Reshaping a nanobody against an N-acetyltransferase

This site on an N-acetyltransferase from an Actinomycetes bacterium posed a mixed chemical problem. Its strands and loops set hydrophobic side chains among charged groups and exposed backbone, so a binder had to cover greasy patches while replacing the hydrogen bonds that polar atoms would otherwise make with water. All structures and binding effects described here were computed, not measured.

Target sequence: MTQAEQVQHVPERSRFELACTGGPAVLTYVRTGDRVVLDHTLVPAACEGQGLGSALARAALTWASQEGLVVVPQCWFVRGWIERHHGEIALTTA

Starting nanobody: QVQLQESGGGLVQAGGSLRLSCTVSGRTVSYSLLGWFRQAAGKGREFVAAMFWRYDIEYHTDSVKGRFTISKDSAKNTMYLQMNSLKPEDTAVYYCAHSSASSSSVSEAFFINWGQGTQVTVSS

Computed backbone of the complex, before any changes:
């Protein structure tokens, strides 16, 4: 089963979450109009190596694409994810 | 850019409580991960608790779960660590720390600005 299907988008708190021992793995963002800055990705040590960061990035970028947002990948993990998965999601980036 | 100052340490009997404060000055910390670490004599620094300032997301190490609570007062630019049910093994210098990394974990390596520390001593 893909972990992307377990990612929760919590728009009222501007983040995507996955459950993890000791606190959630998260990807946070700041949305201003049609722009979204993906600013942090945190995966707790207990959950490293399980693909949670990738699942969060995929969920956030898929959402941004569906919403027609301009993505600012301020988070280095998300920037790397976009490059490694070139062409998988139609994105406008800034 | 970010400066951190801890206060509130001291001597307390086992079972007691203390509240540590970390006053943050310099640039805004709205998009920052702030944390508490501690270092017992002869040991490395270990993670205690952390929070994202803007997002109110909290992290704790297992050994303090249910006993320590991290919080903030945005008007005072202050982060707190409420320590209850203290044990002698909680004796350490406690540091607050700041991470500006956009991709992180709660490990010491991701925190770049540190306070000078405040001593907590728990007597049996």
């Amino acid at each position: 089963m893909t972990q992307a299907e377990q990612v929760q988008h919590v728009p009222e708190r501007s983040r995507f979450e996955l459950a993890c021992t000791g606190g959630p793995a998260v990807l946070t963002y700041v949305r201003t109009g049609d722009r979204v800055v993906l600013d942090h990705t945190l995966v707790p040590a207990a959950c490293e190596g399980q693909g949670l960061g990738s699942a969060l990035a995929r969920a956030a970028l898929t959402w941004a694409s569906q919403e027609g947002l301009v993505v600012v990948p301020q988070c280095w993990f998300v920037r790397g994810w976009i490059e490694r998965h070139h062409g998988e999601i139609a994105l406008t980036t800034a | 850019q970010v400066q951190l100052q801890e206060s509130g340490g001291g001597l307390v009997q086992a079972g007691g409580s203390l509240r540590l404060s970390c006053t943050v000055s310099g640039r805004t910390v709205s998009y920052s991960l702030l944390g508490w670490f501690r270092q017992a004599a002869g040991k490395g620094r270990e993670f205690v608790a952390a929070m994202f300032w803007r997002y109110d997301i909290e992290y704790h190490t297992d050994s303090v779960k249910g006993r320590f609570t991290i919080s903030k007062d945005s008007a005072k630019n202050t982060m707190y660590l409420q320590m209850n049910s203290l044990k002698p093994e909680d004796t350490a210098v406690y540091y607050c720390a700041h991470s500006s990394a956009s991709s992180s974990s709660v490990s010491e390596a991701f925190f770049i600005n540190w306070g000078q520390g405040t001593q907590v001593t728990v007597s049996s």

Numbering runs sequentially along each chain rather than by an antibody scheme. Target residues are always labelled as such, and all others belong to the binder.

Initially, CDR1 touched target V30, H40 and L42, CDR2 spread over the strands and the loop around target P24, and CDR3 lay along target T41 and W76. Each candidate was made from the reference, meaning the best design so far, and compared with it.

The first candidate, Y59→R with A101→P, probably left the binder holding the target less tightly, according to the prediction. In CDR2, Y59 had rested against target G23, P24, L42 and P44 and hydrogen-bonded to the backbone of target P24. In CDR3, the backbone of A101 had bonded to target H40. Arginine lacks an aromatic ring and proline restricts the backbone, so either could have been responsible. No reliable pose emerged to settle the question.

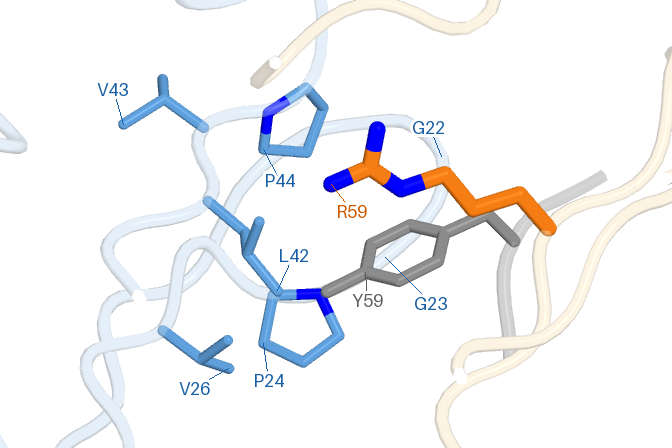
Y59→R near target P24, L42 and P44, with the old side chain gray, the new one orange and target residues blue. Throughout, dashed lines are the polar contacts of just the one model drawn; the description keeps to bonds found in a majority of the models.

In silico, L33→I with Y59→L lowered affinity. L33 in CDR1 had shared target L42 with Y59. Both replacements were hydrophobic, but isoleucine branches closer to the backbone, and leucine has neither tyrosine's flat face nor its hydroxyl. The fit may have suffered, although the candidate could not be placed with confidence.

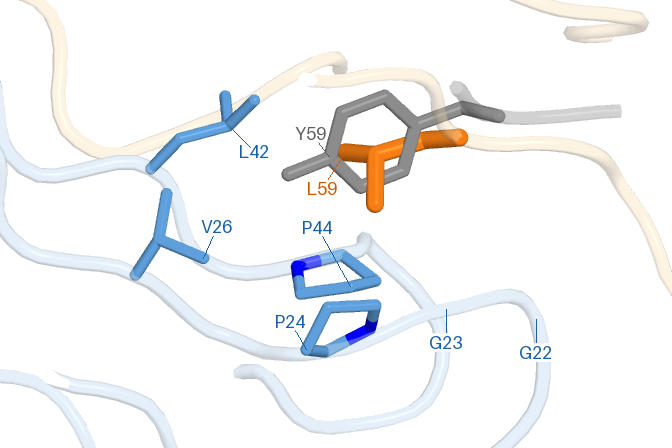
Y59→L beside target P24, L42 and P44.

Y55→P, alone in CDR2, appeared to impair modelled binding. Y55 had leaned on target T28 and formed hydrogen bonds with target R15, Y29 and D39. The new geometry was uncertain, but proline offers neither the same reach nor a backbone NH, and it might also have bent the loop.

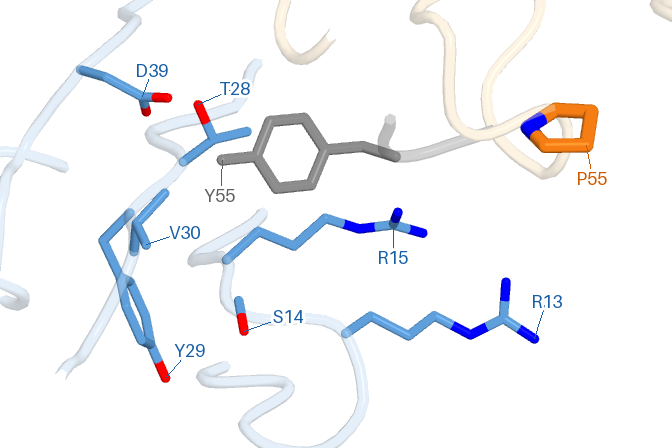
Y55→P laid onto the earlier pose, near target R15, T28, Y29 and D39.

For Y59→F with S104→D, predicted binding went down. Phenylalanine removed the hydroxyl that had bonded to target P24, while aspartate put a charge where the CDR3 backbone had paired with that of target T41. Either was a plausible cost, and there was no trustworthy structure to inspect.

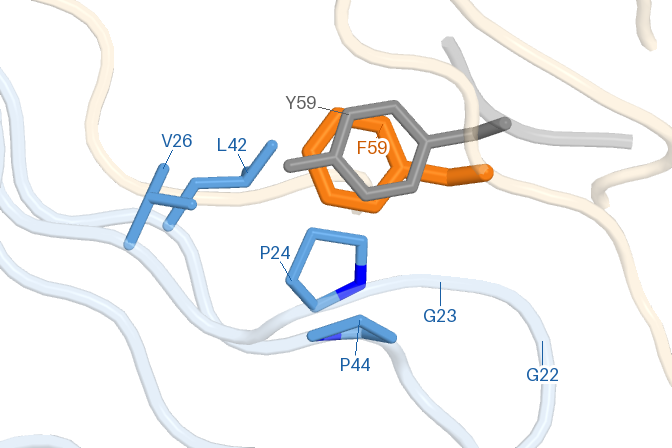
Y59→F near target G23, P24 and L42.

When the binder took on Y55→L and I57→Y, the computed result was a loss of binding. Leucine could not reproduce the side-chain hydrogen bonds of Y55, and tyrosine may have been too large where I57 had nestled against target R15, P24 and V26. The pose was unresolved, and the starting design remained the reference.

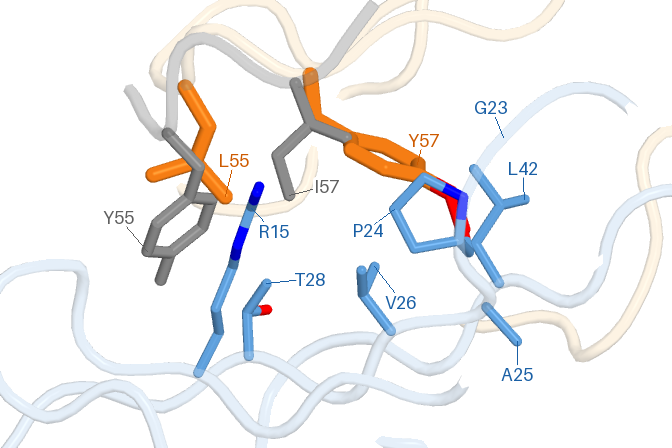
I57→Y and Y55→L with target R15, P24, V26 and T28.

A101→S with S104→G probably tightened the binder's hold, as modelled. S101 only grazed target H40, giving up the earlier backbone bond, but G104 paired its backbone with target V43 as well as T41. Neighbouring S105 gained hydrogen bonds to target E48 and the backbone of target V43 and A45. Glycine's flexibility may have let CDR3 settle along this stretch, though neither mutation was tested alone. Both were carried forward in the new reference.

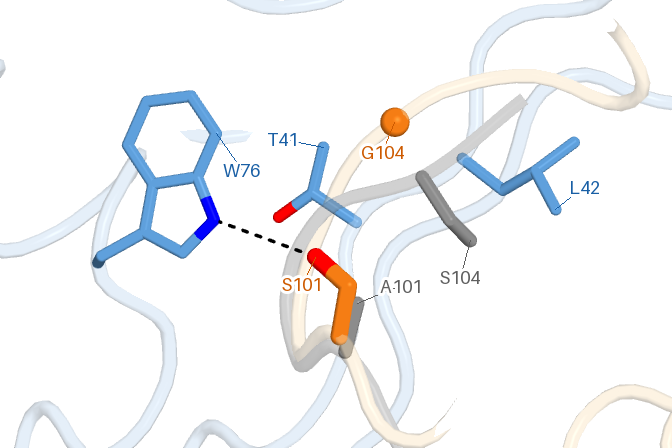
S104→G and A101→S near target T41, L42 and W76.

In silico, S103→V reduced affinity for the target. In the reference, this CDR3 serine had sat against target T41. A branched, nonpolar valine may have crowded the closely fitted loop, but without a dependable pose that remained an inference.

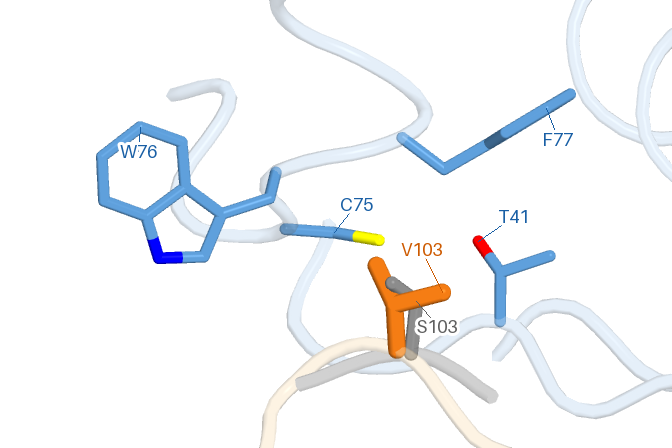
S103→V beside target T41, C75, W76 and F77.

Y59→R by itself appeared to impair predicted binding severely. Although no convincing complex was obtained, the cost could this time be assigned to a single mutation. A flexible, charged side chain was presumably a poor substitute for a ring lying against nonpolar target P24, L42 and P44.

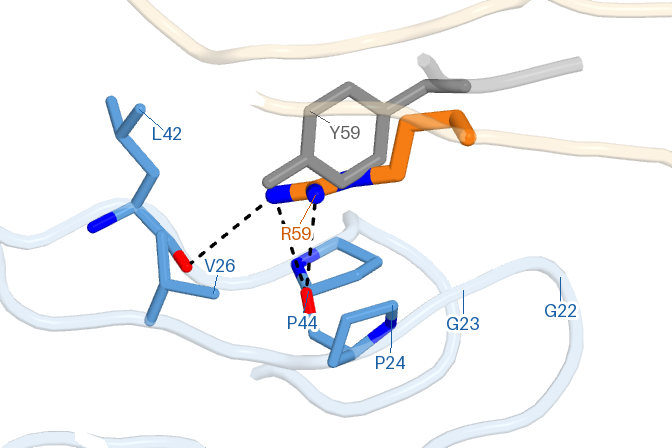
Y59→R among target P24, V26, L42 and P44.

With Y31→R and L33→F in CDR1, computed binding went down. The backbone of Y31 had bonded to target H40, and L33 had touched target L42. Added charge or added bulk could have disturbed those contacts, but the candidate's position was too uncertain to tell.

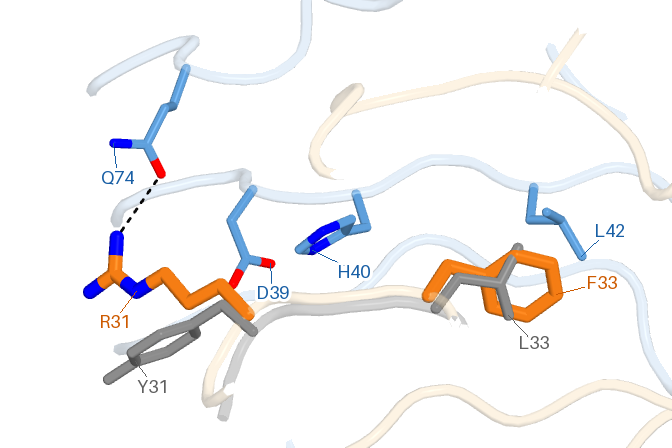
Y31→R and L33→F near target D39, H40, L42 and Q74.

Giving the binder V106→T and F110→Y, both in CDR3, brought a large predicted improvement in binding. V106 had rested on target L42, whereas threonine, similar in shape but bearing a hydroxyl, hydrogen-bonded to the backbone of target A45. F110 had made no steady contact, and Y110 only brushed target E48. Elsewhere, Y31 settled against target H40, and S105 against target E48 while losing its bonds to target V43 and A45. The threonine bond offered a likely explanation, but the mutations were never separated. This candidate became the reference.

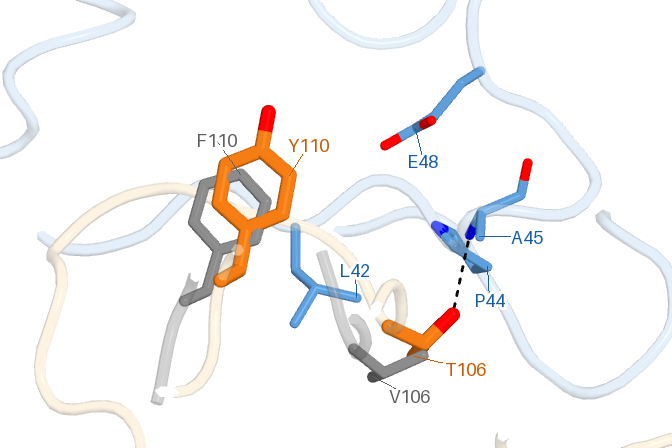
V106→T and F110→Y with target L42, P44, A45 and E48.

S105→Y with T106→D probably left the binder far more weakly attached, the calculations suggested. S105 had bonded to target E48, and T106 to target A45. No credible pose was found, but tyrosine demands much more room than serine, and aspartate could have been repelled by target E48.

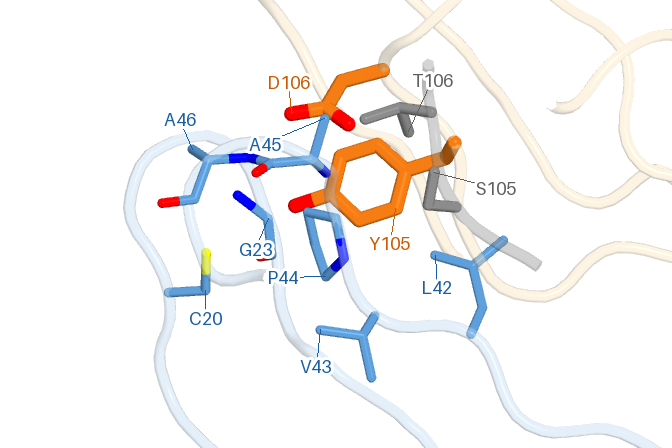
S105→Y and T106→D laid onto the earlier pose, near target V43, P44 and A45.

In silico, Y55→N with S105→W lowered affinity sharply. Asparagine was perhaps too short to span target T28 and D39 as Y55 had, while tryptophan replaced a small partner of target E48 with a bulky ring system. The new contacts could not be established, so the blame stayed undivided.

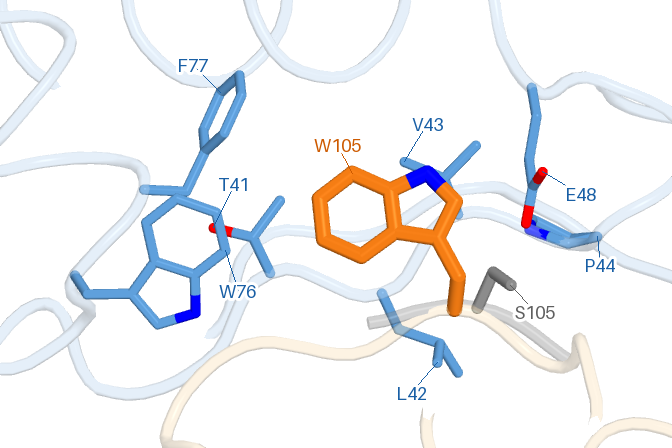
S105→W near target V43, E48, W76 and F77.

L33→F with G104→L appeared to impair modelled binding greatly. F33 still touched target L42, and L104 found new packing against target T41, W76 and F77 while keeping the backbone bond to target V43. However, both L104 and S102 lost their backbone pairing with target T41, S102 left target C75, and S101 lost its bond to target W76. The extra bulk seemed to have pried CDR3 away from the strand, a cost that new hydrophobic contact did not repay.

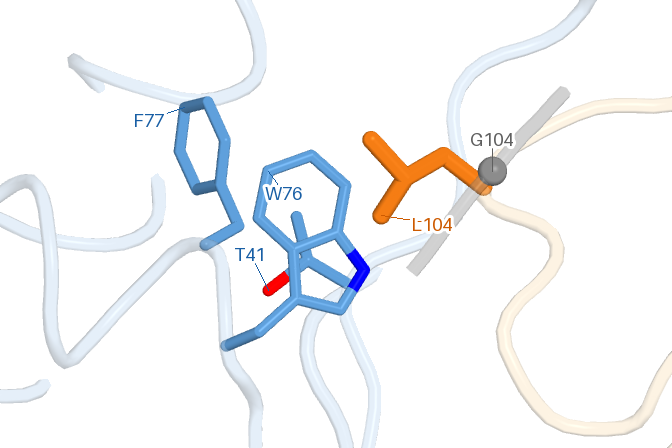
G104→L beside target T41, W76 and F77.

For Y59→F alone, predicted binding went down. The ring kept its contacts with target G23, P24, L42 and P44, but the hydrogen bond to the backbone of target P24 vanished. S101 and S103 also lost contacts with target W76. Because the two side chains differ only by a hydroxyl, this candidate suggested that the polar tip mattered even with the ring's packing preserved.

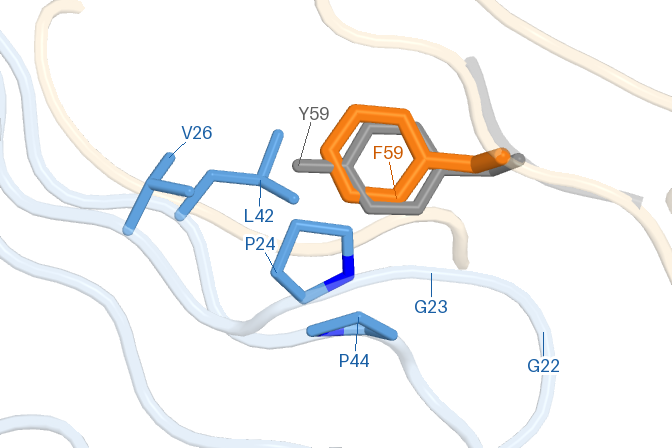
Y59→F with target G23, P24, L42 and P44.

When the binder took on F52→L and G104→A, the result was essentially no change in computed binding. In CDR2, F52 had touched target V26, H40 and L42, whereas leucine reached only target H40. A104 preserved the backbone pairing and added contact with target L42. S101 gained a backbone bond to target H40 as Y31 let go of it, and S105 traded packing against target E48 for bonds to target V43 and A45. Gains and losses may have cancelled, and the reference was kept.

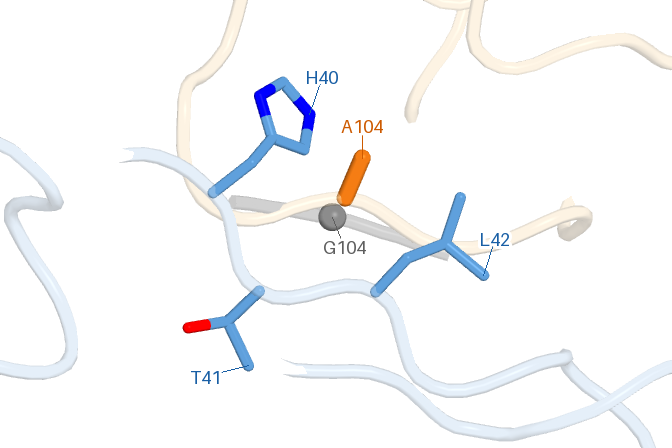
G104→A near target H40, T41 and L42.

F52→L on its own probably left the binder holding the target more tightly, by the prediction. L52 again touched only target H40, Y55 gained packing against target D39, and Y31 lost its contacts with target H40. These changes did not readily explain the gain. Comparison with the previous candidate did suggest that alanine at position 104 had offset the benefit of leucine. F52→L was carried forward.

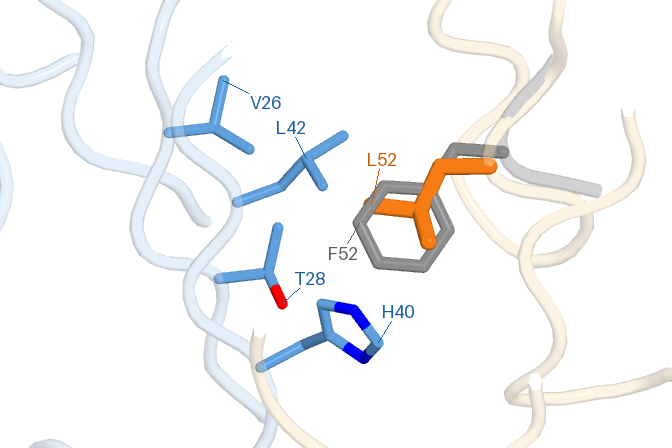
F52→L among target V26, T28, H40 and L42.

That candidate was the best overall, combining F52→L, A101→S, S104→G, V106→T and F110→Y. It was predicted to bind far better than the starting nanobody, although confidence in its modelled interface was only moderate.

Final sequence: QVQLQESGGGLVQAGGSLRLSCTVSGRTVSYSLLGWFRQAAGKGREFVAAMLWRYDIEYHTDSVKGRFTISKDSAKNTMYLQMNSLKPEDTAVYYCAHSSSSSGSTSEAYFINWGQGTQVTVSS

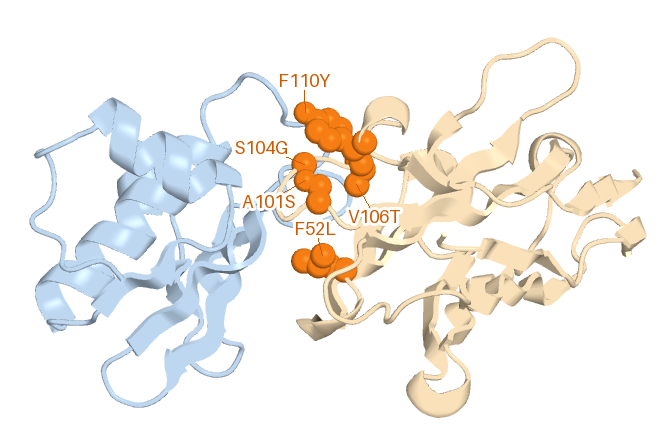
The whole final complex, with the target pale blue, the binder pale orange and side chains that differ from the start as orange spheres.

Taken together, the predictions favored a binder that gripped this target with large side chains in CDR2 and small ones in CDR3. Position 59 did best as tyrosine, with its ring against target P24, L42 and P44 and its hydroxyl bonded to the target backbone. Y55 supplied packing and a hydrogen bond around target T28 and D39. Aliphatic L33, L52 and I57 covered nearby surface, with leucine preferred to phenylalanine at position 52.

In CDR3, the favored arrangement was serine at positions 101 to 103, glycine at 104, serine at 105 and threonine at 106. This stretch paired its backbone with target T41 and V43 and offered hydroxyls to target W76, A45 and E48, with S107 also bonding to the last. The predictions argued against replacing Y59, placing proline at 55 or placing valine at 103. On the weaker evidence of paired mutations, they also disfavored bulky residues at 33, 57, 104 and 105, and negative charge at 104 or 106.